The target was a nucleoside diphosphate kinase regulator from Burkholderiaceae, possibly just one domain of it. The binding site lay across a mostly helical surface, extended by a short strand and nearby loops, where acidic side chains surrounded a hydrophobic patch.

Target sequence: MTATKTNTATLYLTELDVTRLERIASRADSAQLEDMLDSLLARATIVAPEEIPTDVVTMNTRLVCNLPGEQAPRNWTLVYPDAADFDAGRLSVLSPVGQALLGARAGQTVSYRLPDGREQQVSVAGIAFQPEASGQYTL

Starting minibinder, 71 residues: MTKKELRLALNQQLRLYSGAQRRIKKRGPGGDNSADLEKIAVALQKIKEIIEESGHSIEDVIEIFEEFFNQ

Structure prediction before any mutation:
Amino acid sequence: MTATKTNTATLYLTELDVTRLERIASRADSAQLEDMLDSLLARATIVAPEEIPTDVVTMNTRLVCNLPGEQAPRNWTLVYPDAADFDAGRLSVLSPVGQALLGARAGQTVSYRLPDGREQQVSVAGIAFQPEASGQYTL
Amino acid sequence: MTKKELRLALNQQLRLYSGAQRRIKKRGPGGDNSADLEKIAVALQKIKEIIEESGHSIEDVIEIFEEFFNQ
């Protein structure tokens, strides 16, 4: 289940992102990734990459986020675990914030739980680059 | 519903079904499988509803199932 949202917009995922996440979960024998994917699949509308709305955070999407109490926005790219580099702004989909962002829409605020149990929010201020919107359906 | 849409909808439920089955198999005898058995029941009910509402032939459905389970 994604973190609590402030509205009930449809959760979209591309079939390619689902397929790739399944392959990674299987190869790594990752219960964490399997649980995340199971929760998303229970709620999602899965579409072909060319049919995904341009305001949806997909894998390899670069987004601009606002955090509570911070004046400056954060720039993150949502990536698969093996490409993660938090200092470079490449945020793993397995991280709590990454899990909350997959499938989120521009303008949406999502919540995620920190390891200590506190709830945090992040607002998707905008999408700087969605591979599908640029015609890159297999990036 | 187009055949492409039918395939995507059925594959979604088949992924949920297969994930639950795999967890039950891995957990083995003596594990608590009640949650995953419930997920299987839900997925099967949704598959039934998708097929009934789709307007597609049984041949289309069988082809989709064969494609999914043979990859």

The target's patch comprised Val18, Leu41, Ile46 and Val47, with Glu15, Glu22, Asp29, Glu34 and Asp38 among the surrounding acids. The binder met it mainly through its first helix, which held every position swapped below. Each candidate was built on the best design so far, the incumbent, and compared with it. All structures and rankings here came from prediction, with no affinity ever measured.

## Candidate 1: Arg15Asn

Arg15Asn ranked far worse than the starting design. The binder's arginine had formed salt bridges with target Glu15 and Glu22, hydrogen-bonded to Thr19 and lain against Val18 and Leu41. With asparagine, no reliable pose emerged. A short polar amide probably replaced neither the charge nor the hydrophobic stem.

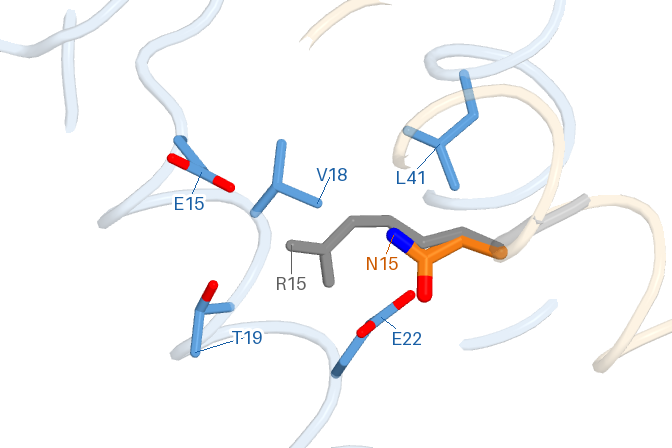
Arg15Asn overlaid on the earlier pose near target Glu15, Val18, Glu22 and Leu41, with the old side chain gray, the new one orange and the target's residues blue. These views use one predicted model apiece and draw its polar contacts as dashes; some don't hold up in repeat predictions, and the text doesn't count them.

## Candidate 2: Asn11Ile and Arg23Ile

The calculation strongly disfavored Asn11Ile with Arg23Ile and could not place the binder with confidence. Binder Asn11 had only grazed target Glu15, whereas Arg23 had paired with target Glu34 and Asp38. Losing those salt bridges was the likelier cost, though the swaps were not separated.

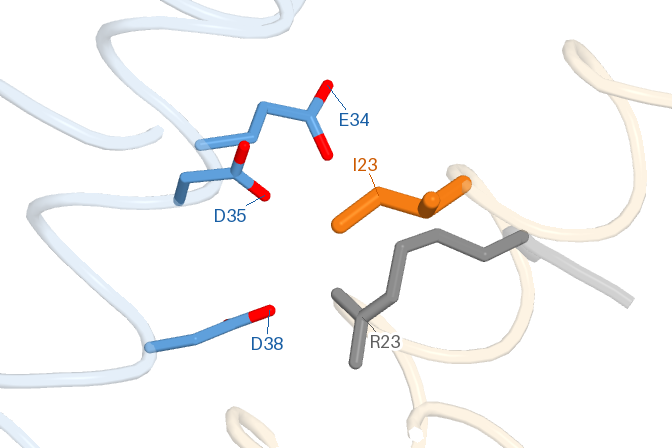
Arg23Ile beside target Glu34, Asp35 and Asp38.

## Candidate 3: Gln12Thr and Leu16Phe

With Gln12Thr and Leu16Phe, the modelled interface deteriorated sharply, leaving the pose uncertain. Binder Gln12 had hydrogen-bonded to the backbone of target Leu41 and Ala44, while binder Leu16 rested on target Asp38, Leu41 and Ala42. Threonine may have been too short, or phenylalanine too bulky.

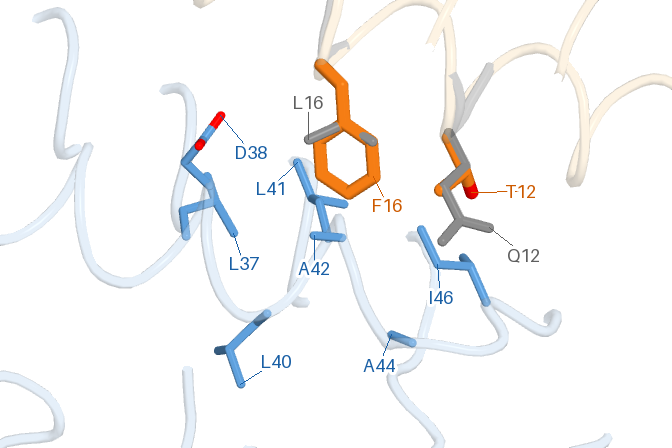
Gln12Thr and Leu16Phe overlaid on the earlier pose near target Asp38, Leu41, Ala44 and Ile46.

## Candidate 4: Arg7Met and Arg23Glu

Arg7Met plus Arg23Glu also ranked far worse, without a dependable pose. Methionine could not keep binder Arg7's salt bridge to target Glu15, and glutamate at binder position 23 would have faced the like charges of target Glu34 and Asp38. Either could have contributed.

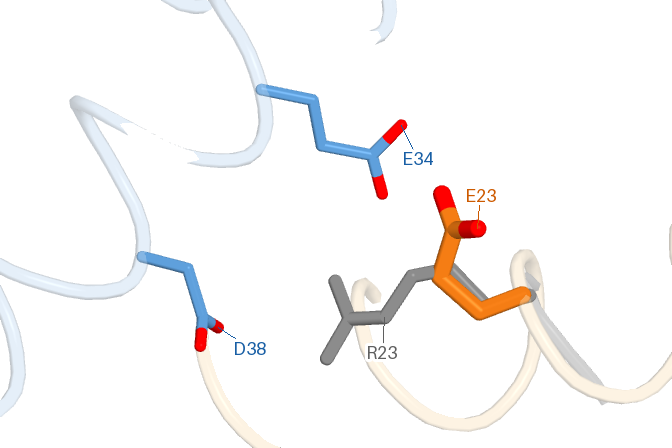
Arg23Glu overlaid on the earlier pose beside target Glu34 and Asp38.

## Candidate 5: Gln12Phe and Gly19Tyr

Gln12Phe and Gly19Tyr were heavily disfavored together, and no convincing complex formed. A phenyl ring could not make binder Gln12's hydrogen bonds to the target backbone. Binder Gly19 had just brushed target Glu34, so tyrosine there may also have crowded the interface.

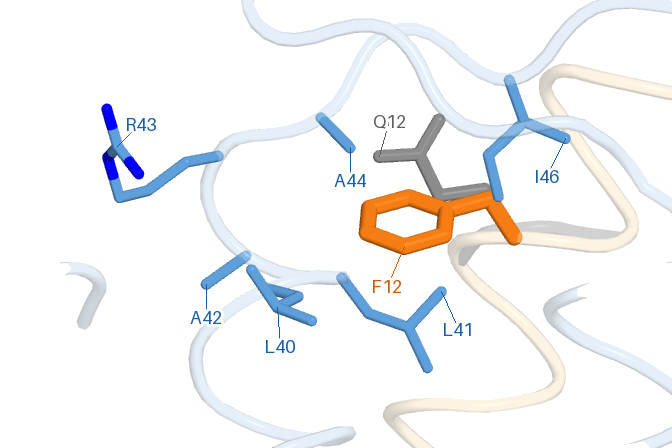
Gln12Phe overlaid on the earlier pose near target Leu41, Ala44 and Ile46.

## Candidate 6: Leu16Phe

Leu16Phe alone ranked far worse, again with no trustworthy pose. The space against target Asp38, Leu41 and Ala42 apparently suited leucine's shape better than a rigid ring. This swap could have accounted for candidate 3 by itself, leaving the effect of Gln12Thr unknown.

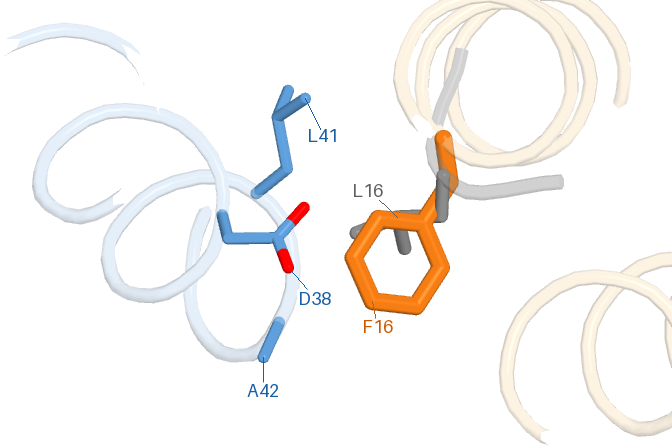
Leu16Phe beside target Asp38, Leu41 and Ala42.

## Candidate 7: Arg7Glu and Leu8Arg

The modelled interface deteriorated badly under Arg7Glu and Leu8Arg, and the binder's placement became unreliable. The first swap reversed a charge that had paired with target Glu15. The second put a charge where binder Leu8 had lain on target Glu15 and Val47. Both were plausible liabilities.

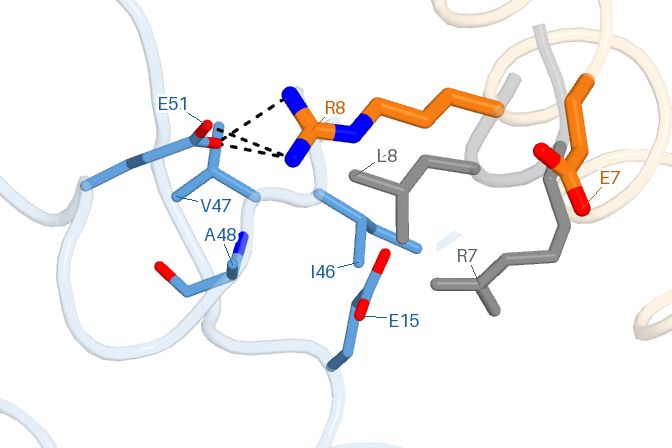
Arg7Glu and Leu8Arg near target Glu15, Ile46 and Val47.

## Candidate 8: Asn11Phe and Gln21Tyr

Asn11Phe with Gln21Tyr ranked better and became the incumbent, so both swaps were carried forward. Binder Phe11 only skimmed target Glu15, as asparagine had, and neither residue at binder position 21 touched the target consistently. The contacts did not explain the gain.

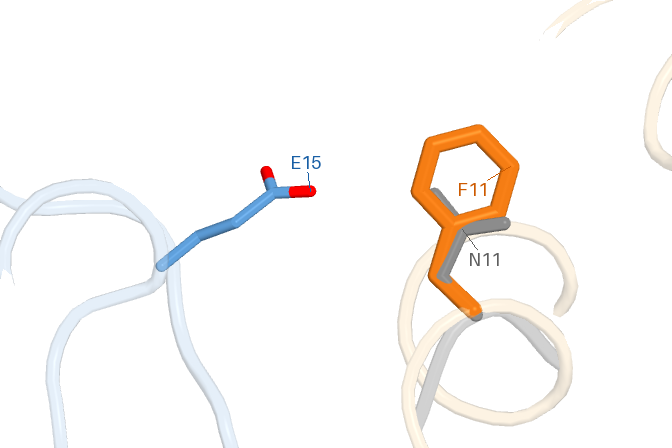
Asn11Phe beside target Glu15.

## Candidate 9: Leu16Val

Leu16Val was strongly disfavored. Valine still touched target Leu41 but no longer reached Asp38, and new packing of binder Lys39 against that aspartate did not compensate. With both a larger and a smaller side chain faring poorly, binder position 16 seemed to need a close fit.

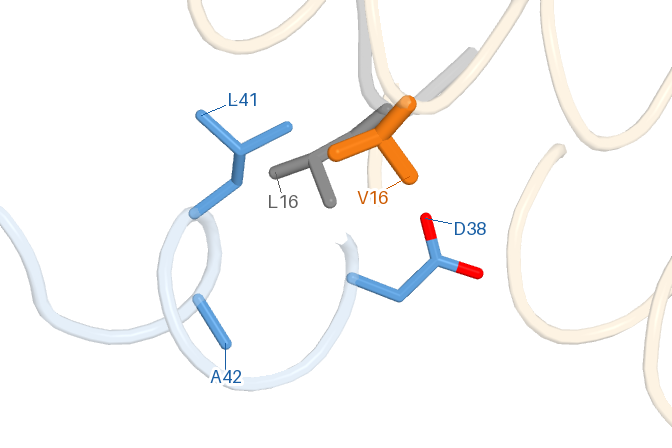
Leu16Val beside target Asp38, Leu41 and Ala42.

## Candidate 10: Lys4Glu and Lys26Asn

Lys4Glu and Lys26Asn left the ranking essentially unchanged, and the incumbent stayed. Binder position 4 gave up salt bridges to target Glu50 and Glu51 and brought a like charge near target Glu15, while binder position 26 lost its pairing with target Asp29. These peripheral bridges, presumably exposed to water, appeared to count for little.

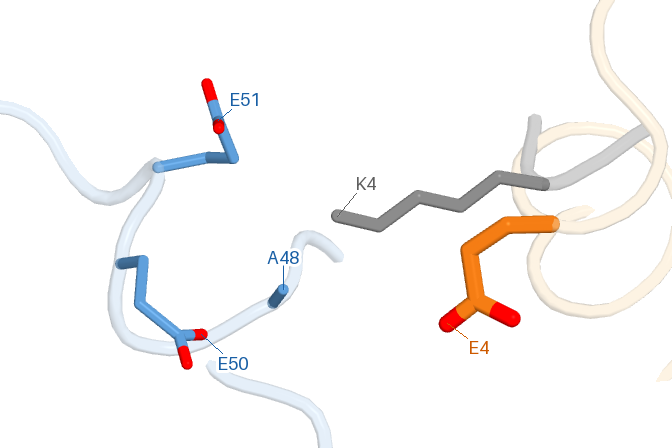
Lys4Glu near target Ala48, Glu50 and Glu51.

## Candidate 11: Arg23Lys

Arg23Lys ranked worse despite conserving the charge. Lysine paired with target Asp35 and Asp38 instead of Glu34 and Asp38, and binder Lys39 lost its own bridge to Asp38. Arginine's broad guanidinium group probably suited this acidic cluster better than a single amino group.

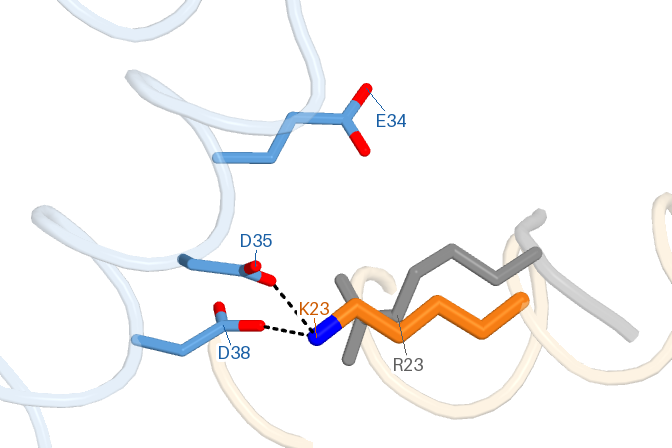
Arg23Lys among target Glu34, Asp35 and Asp38.

## Candidate 12: Leu8Trp and Arg23Lys

Combining Leu8Trp with Arg23Lys ranked far worse and left the pose unresolved. Binder Leu8 had nestled against target Glu15, Ile46 and Val47. Since the lysine alone had cost less, tryptophan likely added to the damage, perhaps by overfilling that spot.

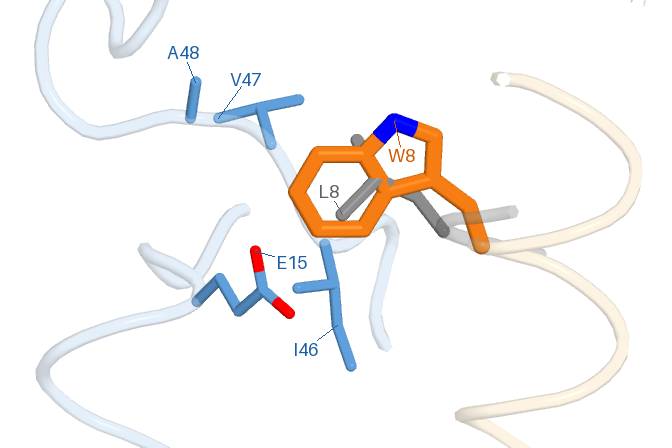
Leu8Trp near target Glu15, Ile46 and Val47.

## Candidate 13: Arg15Lys and Arg23His

For Arg15Lys with Arg23His, the modelled interface deteriorated greatly. Binder Lys15 held on to target Glu22 but lost Glu15, Val18, Thr19 and Leu41. Binder His23 offered a hydrogen bond to target Glu34 in place of the salt bridges, and binder Lys39 lost its bridge to target Asp38. With both regions thinned, neither swap could be singled out.

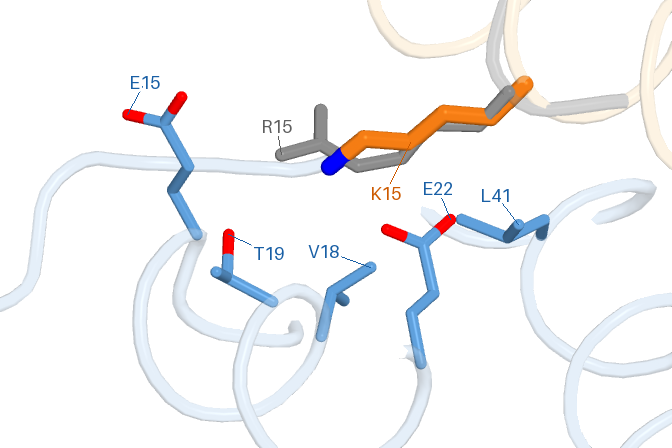
Arg15Lys among target Glu15, Val18, Thr19, Glu22 and Leu41.

## Candidate 14: Lys4Gln and Arg15Val

The calculation favored Lys4Gln with Arg15Val, and the pair passed into a new incumbent. Binder Gln4 shed the bridges to target Glu50 and Glu51, only grazing Ala48. Binder Val15 lost arginine's polar contacts but kept the packing on target Val18, Glu22 and Leu41, while binder Phe11 now settled onto target Glu15, Val18 and Thr19.

Valine may have made room for the ring while still covering the patch, coverage that lysine had lost and asparagine was ill suited to provide. It was never tried alone or without Phe11, so this remained an inference.

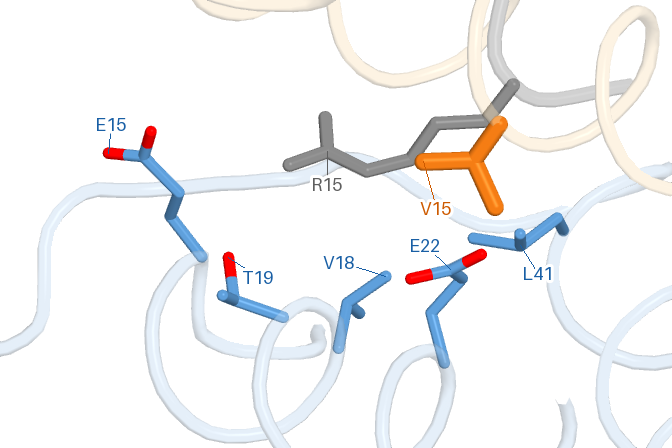
Arg15Val among target Glu15, Val18, Thr19, Glu22 and Leu41.

## Candidate 15: Gln12Glu

Gln12Glu ranked far worse, with no credible pose. Binder Gln12 had lain on target Ile46 and hydrogen-bonded to the backbone of Leu41 and Ala44. Glutamate has nearly the same shape but cannot donate to backbone carbonyls, and it brings negative charge to an acidic surface. Either difference could have mattered.

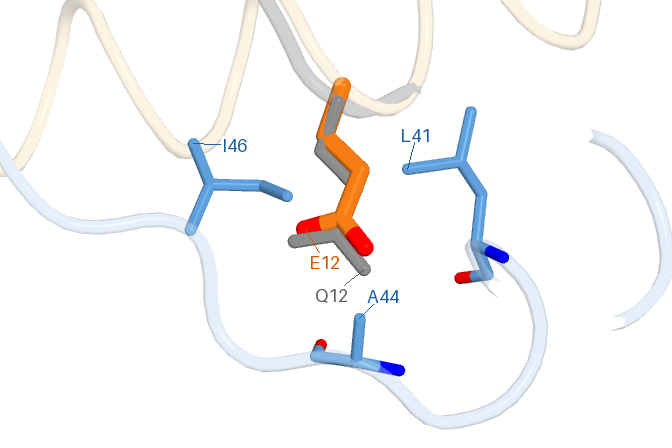
Gln12Glu overlaid on the earlier pose near target Leu41, Ala44 and Ile46.

## Candidate 16: Leu16His

Leu16His was heavily disfavored, and the prediction no longer settled on a binding mode. A flat, polar ring was presumably a poor substitute for leucine against target Asp38 and Leu41, consistent with the shape preference suggested by phenylalanine and valine.

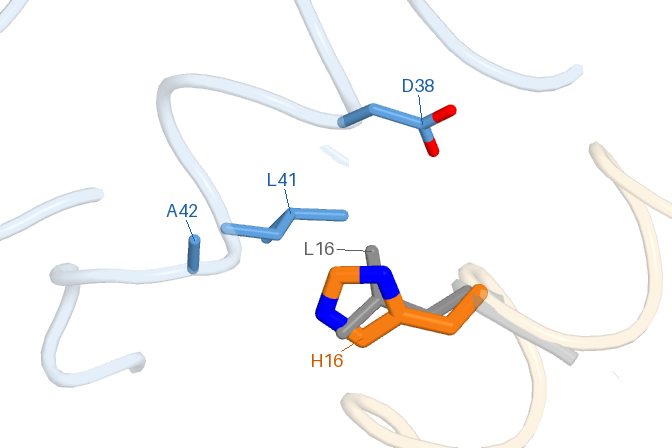
Leu16His beside target Asp38, Leu41 and Ala42.

## Candidate 17: Phe11Met

Phe11Met caused a large deterioration in the modelled interface. Methionine retained the ring's contacts with target Glu15, Val18 and Ile46 but missed Thr19, and binder Val15 slipped off target Val18. The broad aromatic face seemed both to cover more surface and to support its neighbor's packing.

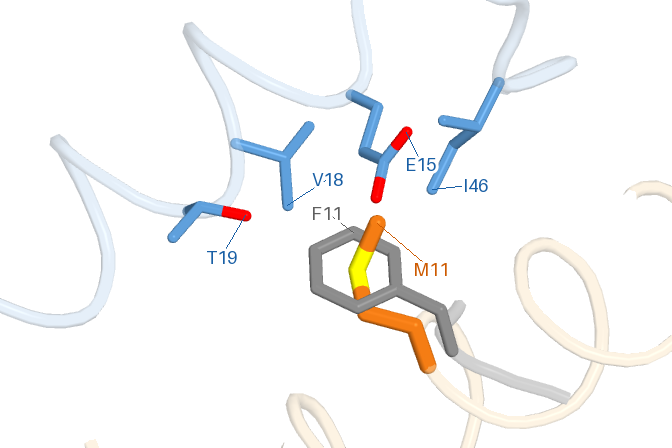
Phe11Met against target Glu15, Val18, Thr19 and Ile46.

## Candidate 18: Leu8Trp and Arg23His

Leu8Trp with Arg23His ranked far worse and yielded no well-defined complex. The swaps replaced binder Leu8 on target Glu15, Ile46 and Val47, and binder Arg23 at target Glu34 and Asp38. Excess bulk and lost charge were both plausible causes.

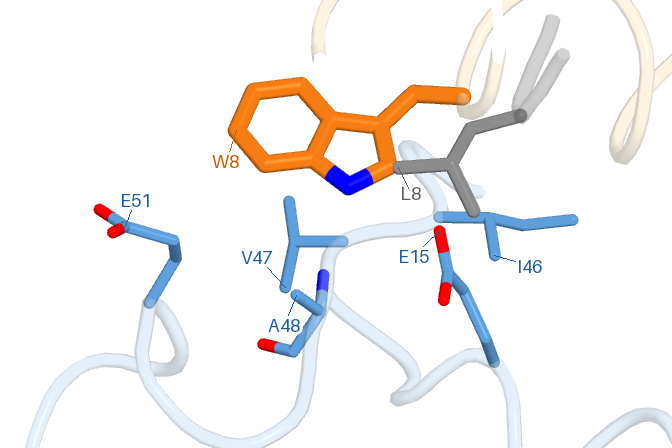
Leu8Trp near target Glu15, Ile46, Val47 and Glu51.

## Candidate 19: Ala9Leu

Ala9Leu ranked better and was kept. Neither side chain at binder position 9 made a lasting contact with the target, so the contacts offered no explanation. Leucine may have improved packing within the binder itself.

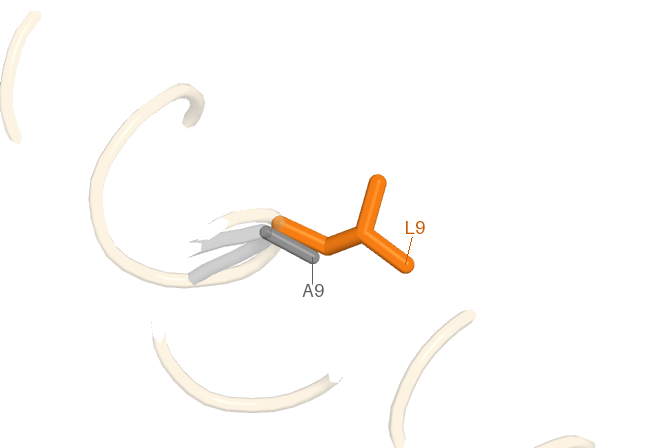
Ala9Leu, with no target residue close enough to be drawn.

Candidate 19 was the best design overall, carrying Lys4Gln, Ala9Leu, Asn11Phe, Arg15Val and Gln21Tyr. It ranked far better than the start, and its interface was predicted with confidence.

Final sequence: MTKQELRLLLFQQLVLYSGAYRRIKKRGPGGDNSADLEKIAVALQKIKEIIEESGHSIEDVIEIFEEFFNQ

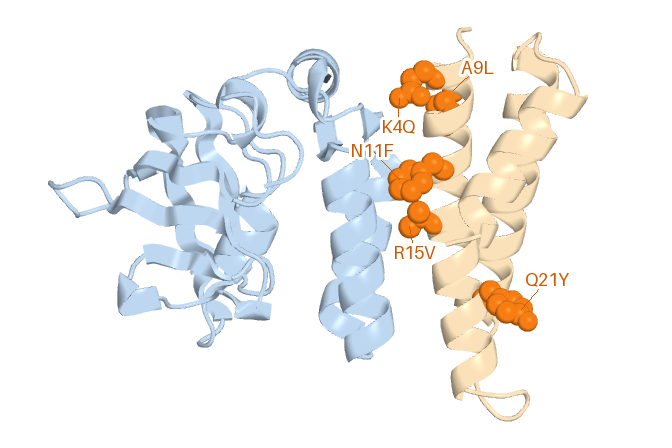
The final complex, with the target pale blue, the binder pale orange and side chains that differ from the start as orange spheres.

The predictions favored a helix laying closely fitted hydrophobic side chains on the target's patch. On the binder, that meant leucine at 8 against target Ile46 and Val47, phenylalanine at 11 over target Glu15, Val18 and Thr19, valine at 15 on target Val18 and Leu41, and leucine at 16 against target Asp38 and Leu41. Among them, binder position 12 favored glutamine, a neutral amide able to hydrogen-bond to the target backbone.

Around this core, arginine was preferred at binder position 23, facing target Glu34 and Asp38. Binder Arg7 paired with target Glu15 and binder Arg22 with target Glu22 and Glu34, though neither was tested alone. The salt bridges from binder positions 4 and 26 appeared dispensable.

The calculation argued against replacing binder Leu16 with a ring or a shorter branch, and against glutamate at 12, methionine at 11, asparagine at 15 or lysine at 23. On the weaker evidence of paired swaps, it also disfavored bulk or charge at binder position 8 and acids at 7 or 23.